# Fitting a minibinder to a peptidylprolyl isomerase

A surface that mixes oily and charged side chains poses a chemical problem: a binder must cover the nonpolar patches without stranding polar groups away from water or a partner. Here that surface belongs to a peptidylprolyl isomerase from Flammeovirgaceae, and the binder is a 69-residue miniprotein. All structures and outcomes below are computed predictions, not laboratory measurements.

The target, possibly one domain of a larger protein: MKFARIITNKGILNARLFENEVPVTVENFSRLAEQGVYDASHFHKYVEDVLIQAGSPNGKPEGWGGYFLRGEASAKKQRHDTGVLSMACTTTNTMSTQFFIAMSREETYHLDRLCTCFGIVDREDFHILRSLRKGDKIEKIEILGASDRDEAAFRQFTERAQLEEDEEEEYE

The starting binder: EITIEDLKDMNFDEILKFLEENGAELLGLMKFKKDGKEVTNIIAEDKKFTYFLTLDENGKIKELDKMPA

Computed backbone of the complex, before any changes:
Amino acid sequence: MKFARIITNKGILNARLFENEVPVTVENFSRLAEQGVYDASHFHKYVEDVLIQAGSPNGKPEGWGGYFLRGEASAKKQRHDTGVLSMACTTTNTMSTQFFIAMSREETYHLDRLCTCFGIVDREDFHILRSLRKGDKIEKIEILGASDRDEAAFRQFTERAQLEEDEEEEYE
Amino acid sequence: EITIEDLKDMNFDEILKFLEENGAELLGLMKFKKDGKEVTNIIAEDKKFTYFLTLDENGKIKELDKMPA
């Protein structure tokens, strides 16, 4: 089971990743994080009550160079709701690194089956999520479970996420 | 099955052509800079595997990982 720690200037968002449902999307996100693509980046777009978006590396809002990633939006767990991580889905194929976090179901449900949902922020961190604005910084995104090297943090996060996963299955 | 040895002596254009000729559909492509050097990620999928390739600034294969398709 893979988890992401999105380390921001406002606090840490802990997110469970849907590696079984959308494996290519999760692997791409994880590899980009490990390659440092999200290091010292920022949330460049905020839409009140809708989403906050990040993942445009260093000085280029759309990334560049023929970027694309074919989506997995036909999989399970493709329901946008508060805290859901989803790949930015534009018509230009420039967003294979960019992702957003949904701020509400009401304002994002129309993205279901269009943008690939690949994770969900722990409900305990929603107060941090709701405090984020355009210009806030991502110091680093850490991927847990890929190597099992931080056992204390990984065990504690895993126990909390198991409880949250049981609740989420009731929505499916 | 595509291996890193298959790609070792190829440049970026040759790698893309090789993937196509071997039935590996291009799923994703991106370029970014790390430590002032360009890195290229390629994602391709054949009937058996999804491949994740990392190329260095000269377009040479640096890393190949795979998972079941």

The binder lays four strands across a target helix, which bears V24, E27, R31 and Q35, and nearby loops, which bear V37, Y67 and R70. Each candidate makes two swaps in the binder and is compared with the best design so far, from which it is built.

## Candidate 1: F32N/E45A

On strand 1, F32 rests against target Q35 and V37, while E45 on strand 2 grazes target R70. The predicted grip of the F32N/E45A variant loosens sharply. No reliable pose emerges, so new contacts cannot be read. Losing the ring's nonpolar cover may matter, but neither swap is tested alone. The starting design stays.

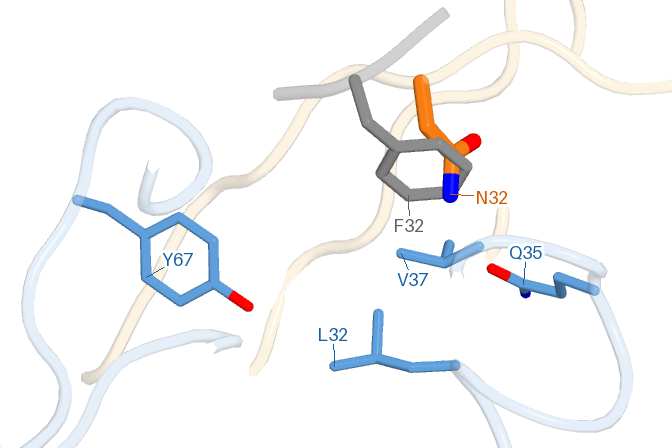
F32N near target L32, Q35, V37 and Y67, with the old side chain gray, the new one orange and target residues blue. Dashes in these pictures mark polar contacts in a single prediction; only those that persist from model to model count as bonds in the text.

## Candidate 2: E63L/D65S

On strand 4, E63 brushes target R31 and D65 forms a salt bridge with it. In predicted binding, E63L/D65S makes the binder superior to the starting design, and both swaps carry forward.

L63 remains peripheral, while S65 hydrogen-bonds to target E27. The pose shifts: strand 1 gives up contacts with target F68 and R70, but its M30 gains target V37, P57 and G65. A neutral hydroxyl plausibly suits the nearby glutamate better than another acid does, though either swap could drive the gain.

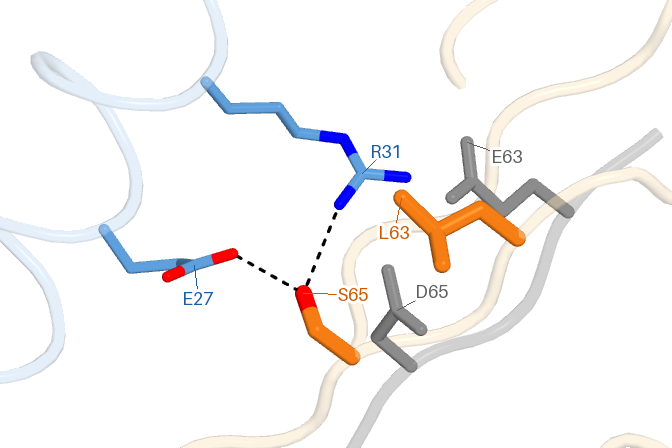
D65S and E63L with target E27 and R31.

## Candidate 3: L27M/L53F

L27 on strand 1 skims the target's G66–L69 loop, and L53 on strand 3 hardly reaches target R31. The variant's modelled engagement fades badly. M27 now meets target L69 and F53 stays marginal, while binder K34 loses target Q35. These modest changes do not explain so large a drop.

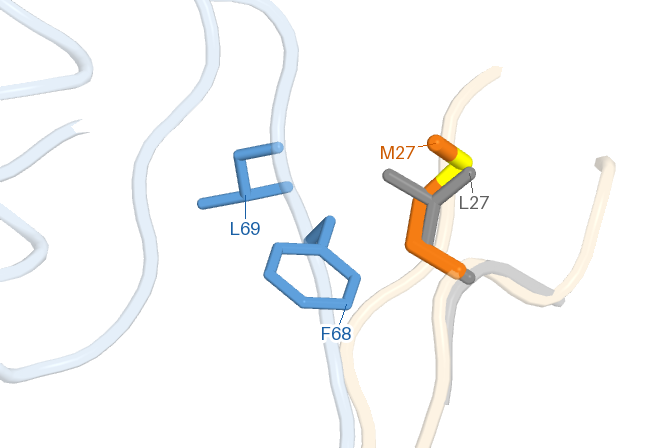
L27M beside target F68 and L69.

## Candidate 4: T50G/F52V

On strand 3, T50 touches target V24, and F52 spans target V24, E27, N28, R31 and L69. The computed grip loosens greatly. In a shifted pose, G50 scarcely meets the target, and V52 keeps only target E27 and R31. Both swaps probably leave the helix less covered, and glycine may also destabilize the strand.

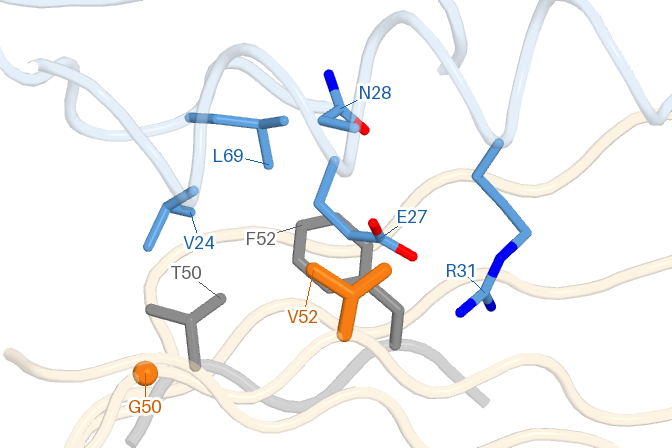
F52V and T50G with target V24, E27, N28, R31 and L69.

## Candidate 5: F32W/P68L

F32 covers target Q35 and V37, while P68 on strand 4 grazes target V24. F32W/P68L is expected to bind far less well than the best design so far. W32 adds target G36, but L68 finds no stable partner, and binder M30, K34 and M67 lose contacts as the pose moves. The larger ring may lever the sheet out of place.

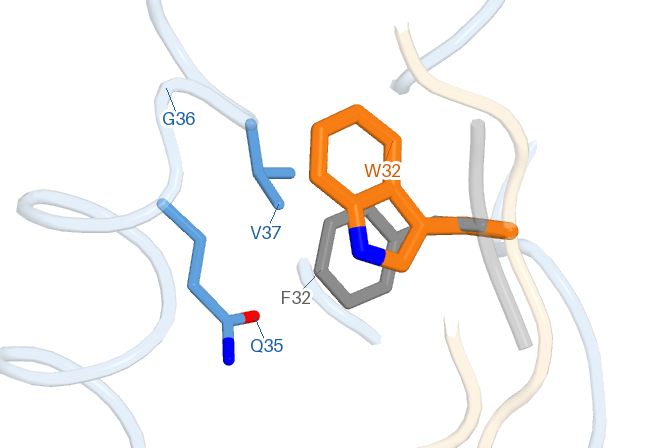
F32W with target Q35, G36 and V37, the old binder laid onto the new pose.

## Candidate 6: M30V/M67K

M30 nestles among target L32, V37, P57, G65 and Y67, and M67 on strand 4 lies over target P23, V24 and E27. Predicted engagement fades. The binder adopts a different pose, in which V30 makes only glancing contacts, probably for lack of reach. K67 pairs with target E27 but also approaches target K2, whose like charge may offset the benefit.

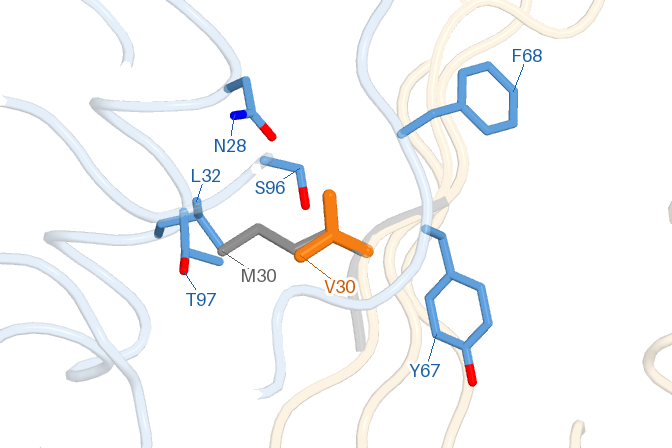
M30V near target N28, L32, Y67 and T97, the old binder laid onto the new pose.

## Candidate 7: K34L/N41E

K34 on strand 1 leans on target Q35, to which N41 on strand 2 hydrogen-bonds. The modelled grip loosens markedly. L34 reaches target Q35 and V37, and E41 forms a salt bridge with target R31. However, the pose shifts and binder M30 loses target L32, V37 and P57. The new ion pair may come at the cost of more valuable packing.

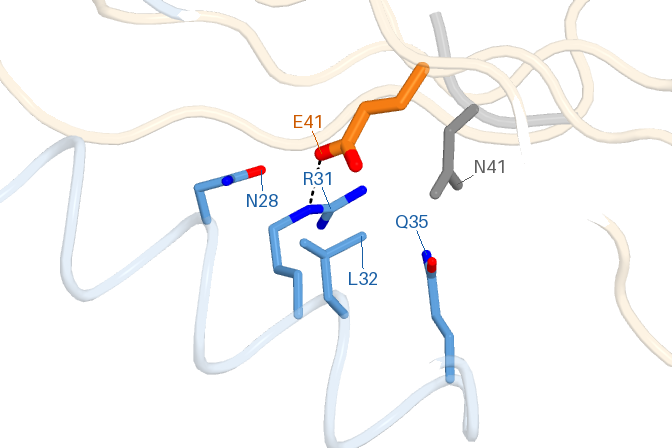
N41E with target N28, R31, L32 and Q35.

## Candidate 8: E45L/L63I

In the best design so far, still candidate 2, E45 forms a salt bridge with target R70, and L63 brushes target R31. E45L/L63I makes the binder inferior in predicted binding. I63 stays peripheral, L45 lies against the target's R70, and binder M30 and F52 lose some packing. Leucine cannot balance arginine's charge, which probably contributes.

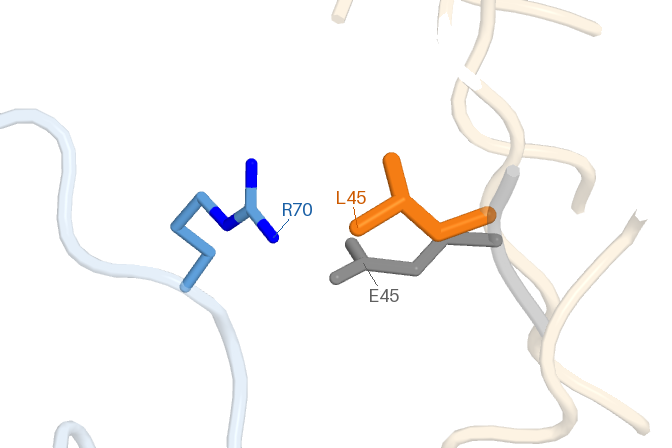
E45L beside target R70.

## Candidate 9: E45R/F52L

These swaps replace E45, the partner of target R70, and F52, the ring across the target helix. Computed engagement fades steeply. R45 holds no lasting contact, and L52 retains only target E27 and R31 as the pose shifts. Repulsion between arginines and reduced coverage of the helix are both plausible causes.

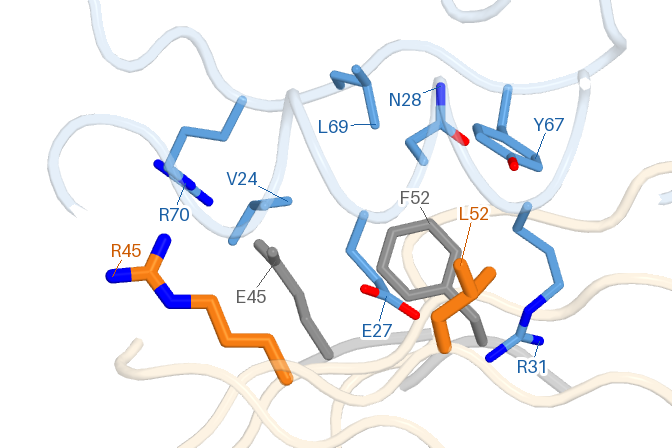
F52L and E45R with target V24, E27, R31, L69 and R70.

## Candidate 10: M30S/I43Y

M30 occupies the target pocket between L32, P57 and Y67, and I43 on strand 2 touches the same tyrosine. The predicted grip slackens greatly. S30 keeps only target Y67, while Y43 contacts both that residue and target L69. The added aromatic contact apparently cannot compensate for a small polar residue in a largely nonpolar pocket.

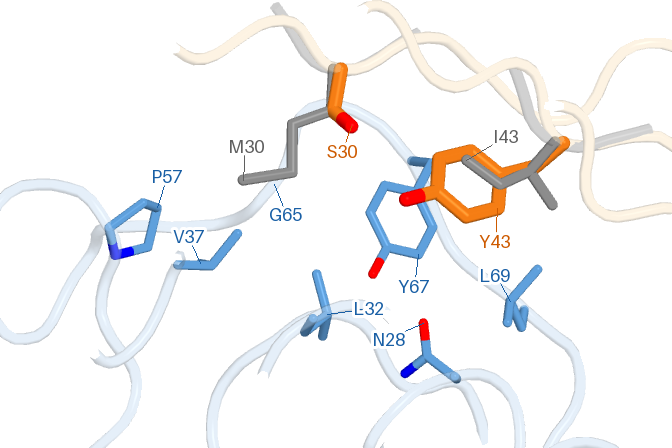
M30S and I43Y with target L32, V37, P57, Y67 and L69.

## Candidate 11: M30A/M67I

M30 reaches into that pocket, while M67 covers target P23, V24 and E27. M30A/M67I leaves the binder far inferior in modelled binding. The pose shifts, and although I67 keeps the old partners, A30 holds only target Y67. Alanine is nonpolar, so this suggests that position 30 needs length as well as oiliness.

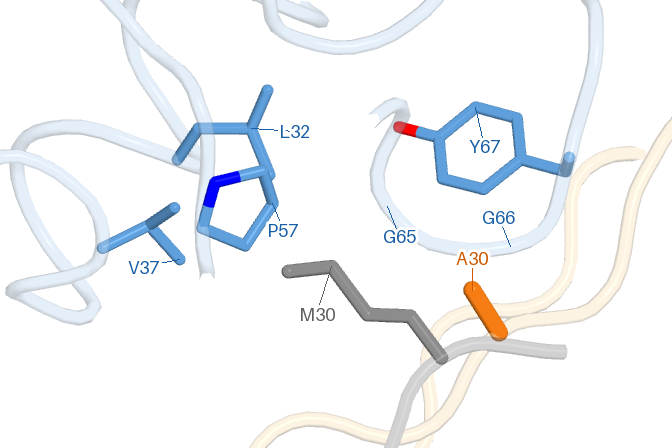
M30A with target L32, V37, P57, G65 and Y67.

## Candidate 12: I43V/E45T

On strand 2, I43 meets target Y67 and E45 pairs with target R70. Engagement is predicted to weaken. V43 keeps the tyrosine in a shifted pose, but T45 has no consistent partner. As with leucine and arginine at position 45, the missing salt bridge is a likely cost.

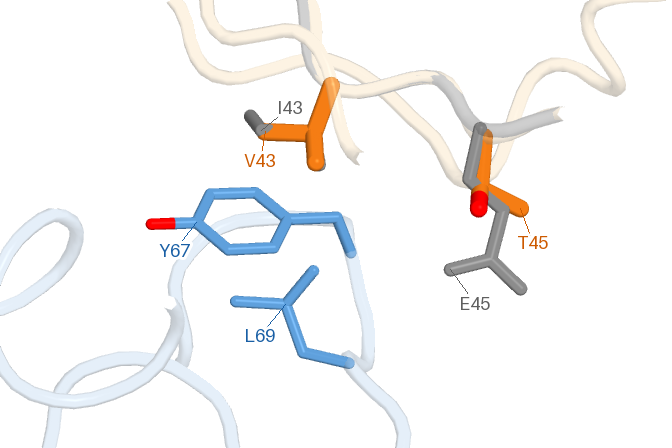
I43V and E45T with target Y67 and L69, the old binder laid onto the new pose.

## Candidate 13: L27M/F32V

L27 skims the target's G66–L69 loop, and F32 covers target Q35 and V37. The computed grip loosens. M27 remains marginal, while V32 touches target V37 alone. Valine seems too short to span both of the ring's partners.

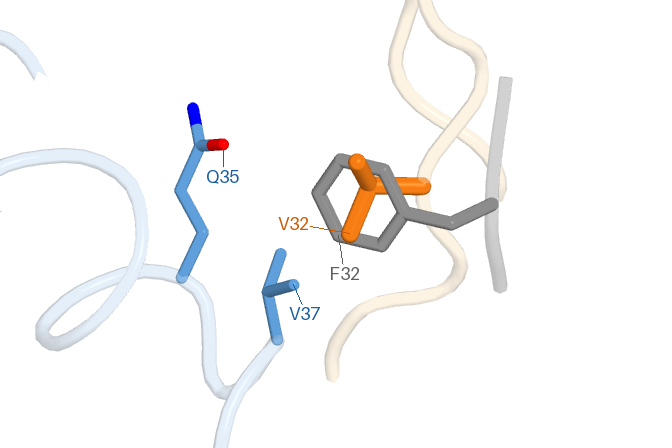
F32V with target Q35 and V37.

## Candidate 14: F32L/K34L

F32 and K34 both lean on target Q35, and the ring also covers target V37. F32L/K34L is expected to make a much weaker binder. As the pose moves, the binder's L32 keeps only target Q35, while L34 meets that glutamine and target F157. Extra hydrophobicity at position 34 apparently does not replace the ring.

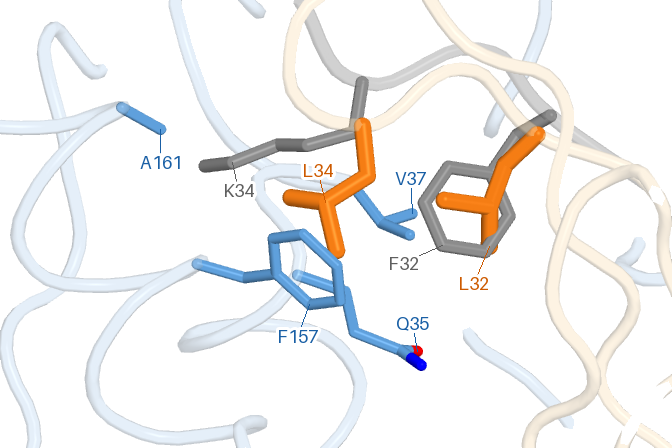
K34L and F32L with target Q35, V37, F157 and A161, the old binder laid onto the new pose.

## Candidate 15: V39S/F52M

V39 on strand 2 grazes target Q35, and F52 stretches from the target helix to target L69. Modelled engagement fades sharply. S39 stays peripheral, and M52 retains target E27, N28 and R31 but loses V24 and L69. The shifted pose also pairs binder K34 with target D39. A flexible chain probably cannot reproduce phenylalanine's broad face.

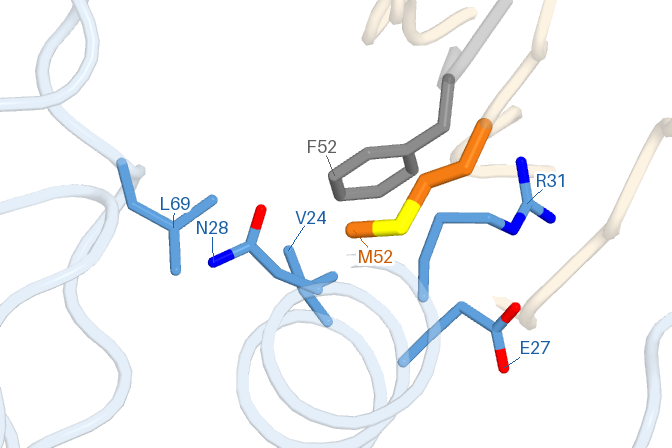
F52M with target V24, E27, N28, R31 and L69.

## Candidate 16: L29I/F32L

L29 on strand 1 lightly touches target G65 and G66, while F32 rests on target Q35 and V37. The predicted grip loosens. I29 keeps the same faint contacts, but the binder's L32 hardly reaches the ring's former partners, making position 32 the likelier cause.

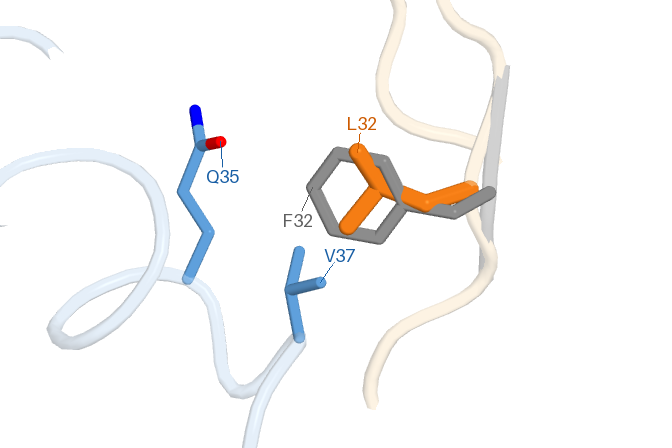
F32L with target Q35 and V37, the old binder laid onto the new pose.

## Candidate 17: L29I/F49I

L29 brushes target G65 and G66, and F49 on strand 3 has no persistent target contact. In predicted binding, L29I/F49I makes the binder superior to the best design so far, and both swaps carry forward. Neither isoleucine gains a partner, so contacts do not explain the result. Beta-branched residues favor strands and might steady the sheet, but neither swap can be credited alone.

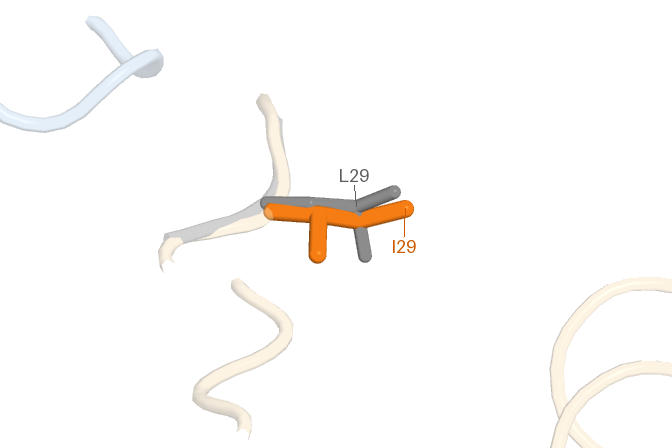
L29I, with no target residue close enough to be drawn.

## Candidate 18: L27V/M67F

L27 skims the target's G66–L69 loop, and M67 lies over target P23, V24 and E27. Computed engagement fades greatly relative to candidate 17. V27 grazes only target F68, F67 trades target P23 for F157, and binder I4 picks up target E159 and R160. Meanwhile, binder T50 and F52 lose helix contacts, suggesting that the new ring disturbs their seating.

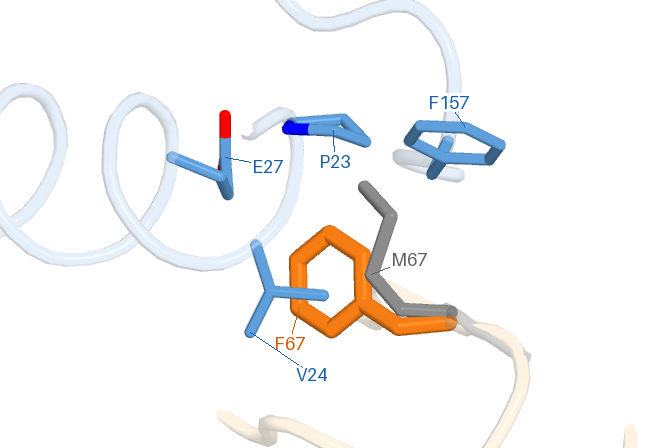
M67F with target P23, V24, E27 and F157, the old binder laid onto the new pose.

## What this target wants from a binder

The best design overall is candidate 17, carrying L29I/F49I/E63L/D65S. Its interface is confidently modelled, and it is predicted to bind far better than the start.

Its sequence: EITIEDLKDMNFDEILKFLEENGAELLGIMKFKKDGKEVTNIIAEDKKITYFLTLDENGKIKLLSKMPA

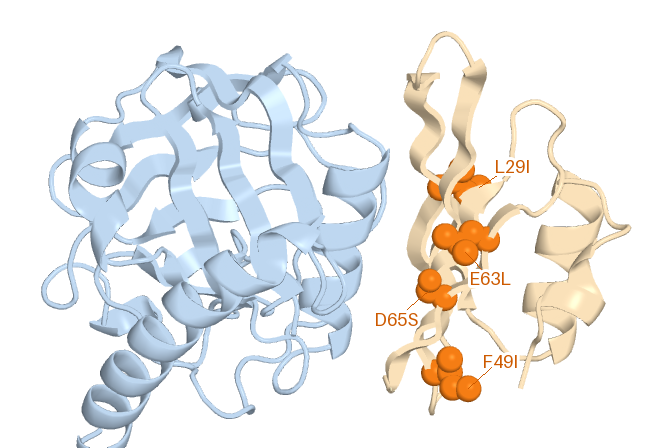
The final complex, with the target pale blue, the binder pale orange and side chains that differ from the start as orange spheres.

The predictions favor three large nonpolar anchors on the binder. A long methionine at 30 reaches target L32, V37, P57, G65 and Y67. Phenylalanine at 32 spans target Q35 and V37, and another at 52 links the helix to target L69. Around them, binder I43 covers target Y67 and L69, while binder T50, M67 and P68 cover the helix near target P23 and V24.

Among polar contacts, the predictions favor an acid at 45 facing target R70, a small neutral hydroxyl at 65 facing target E27, and neutral hydrogen bonders at 41 and 54 facing target Q35.

They disfavor shrinking the anchors, enlarging the ring at 32, placing a ring at 67, or gaining a salt bridge at the expense of packing around binder M30. Because every swap comes paired with another, these preferences remain inferences, best supported where several replacements agree, at positions 30, 32, 45 and 52.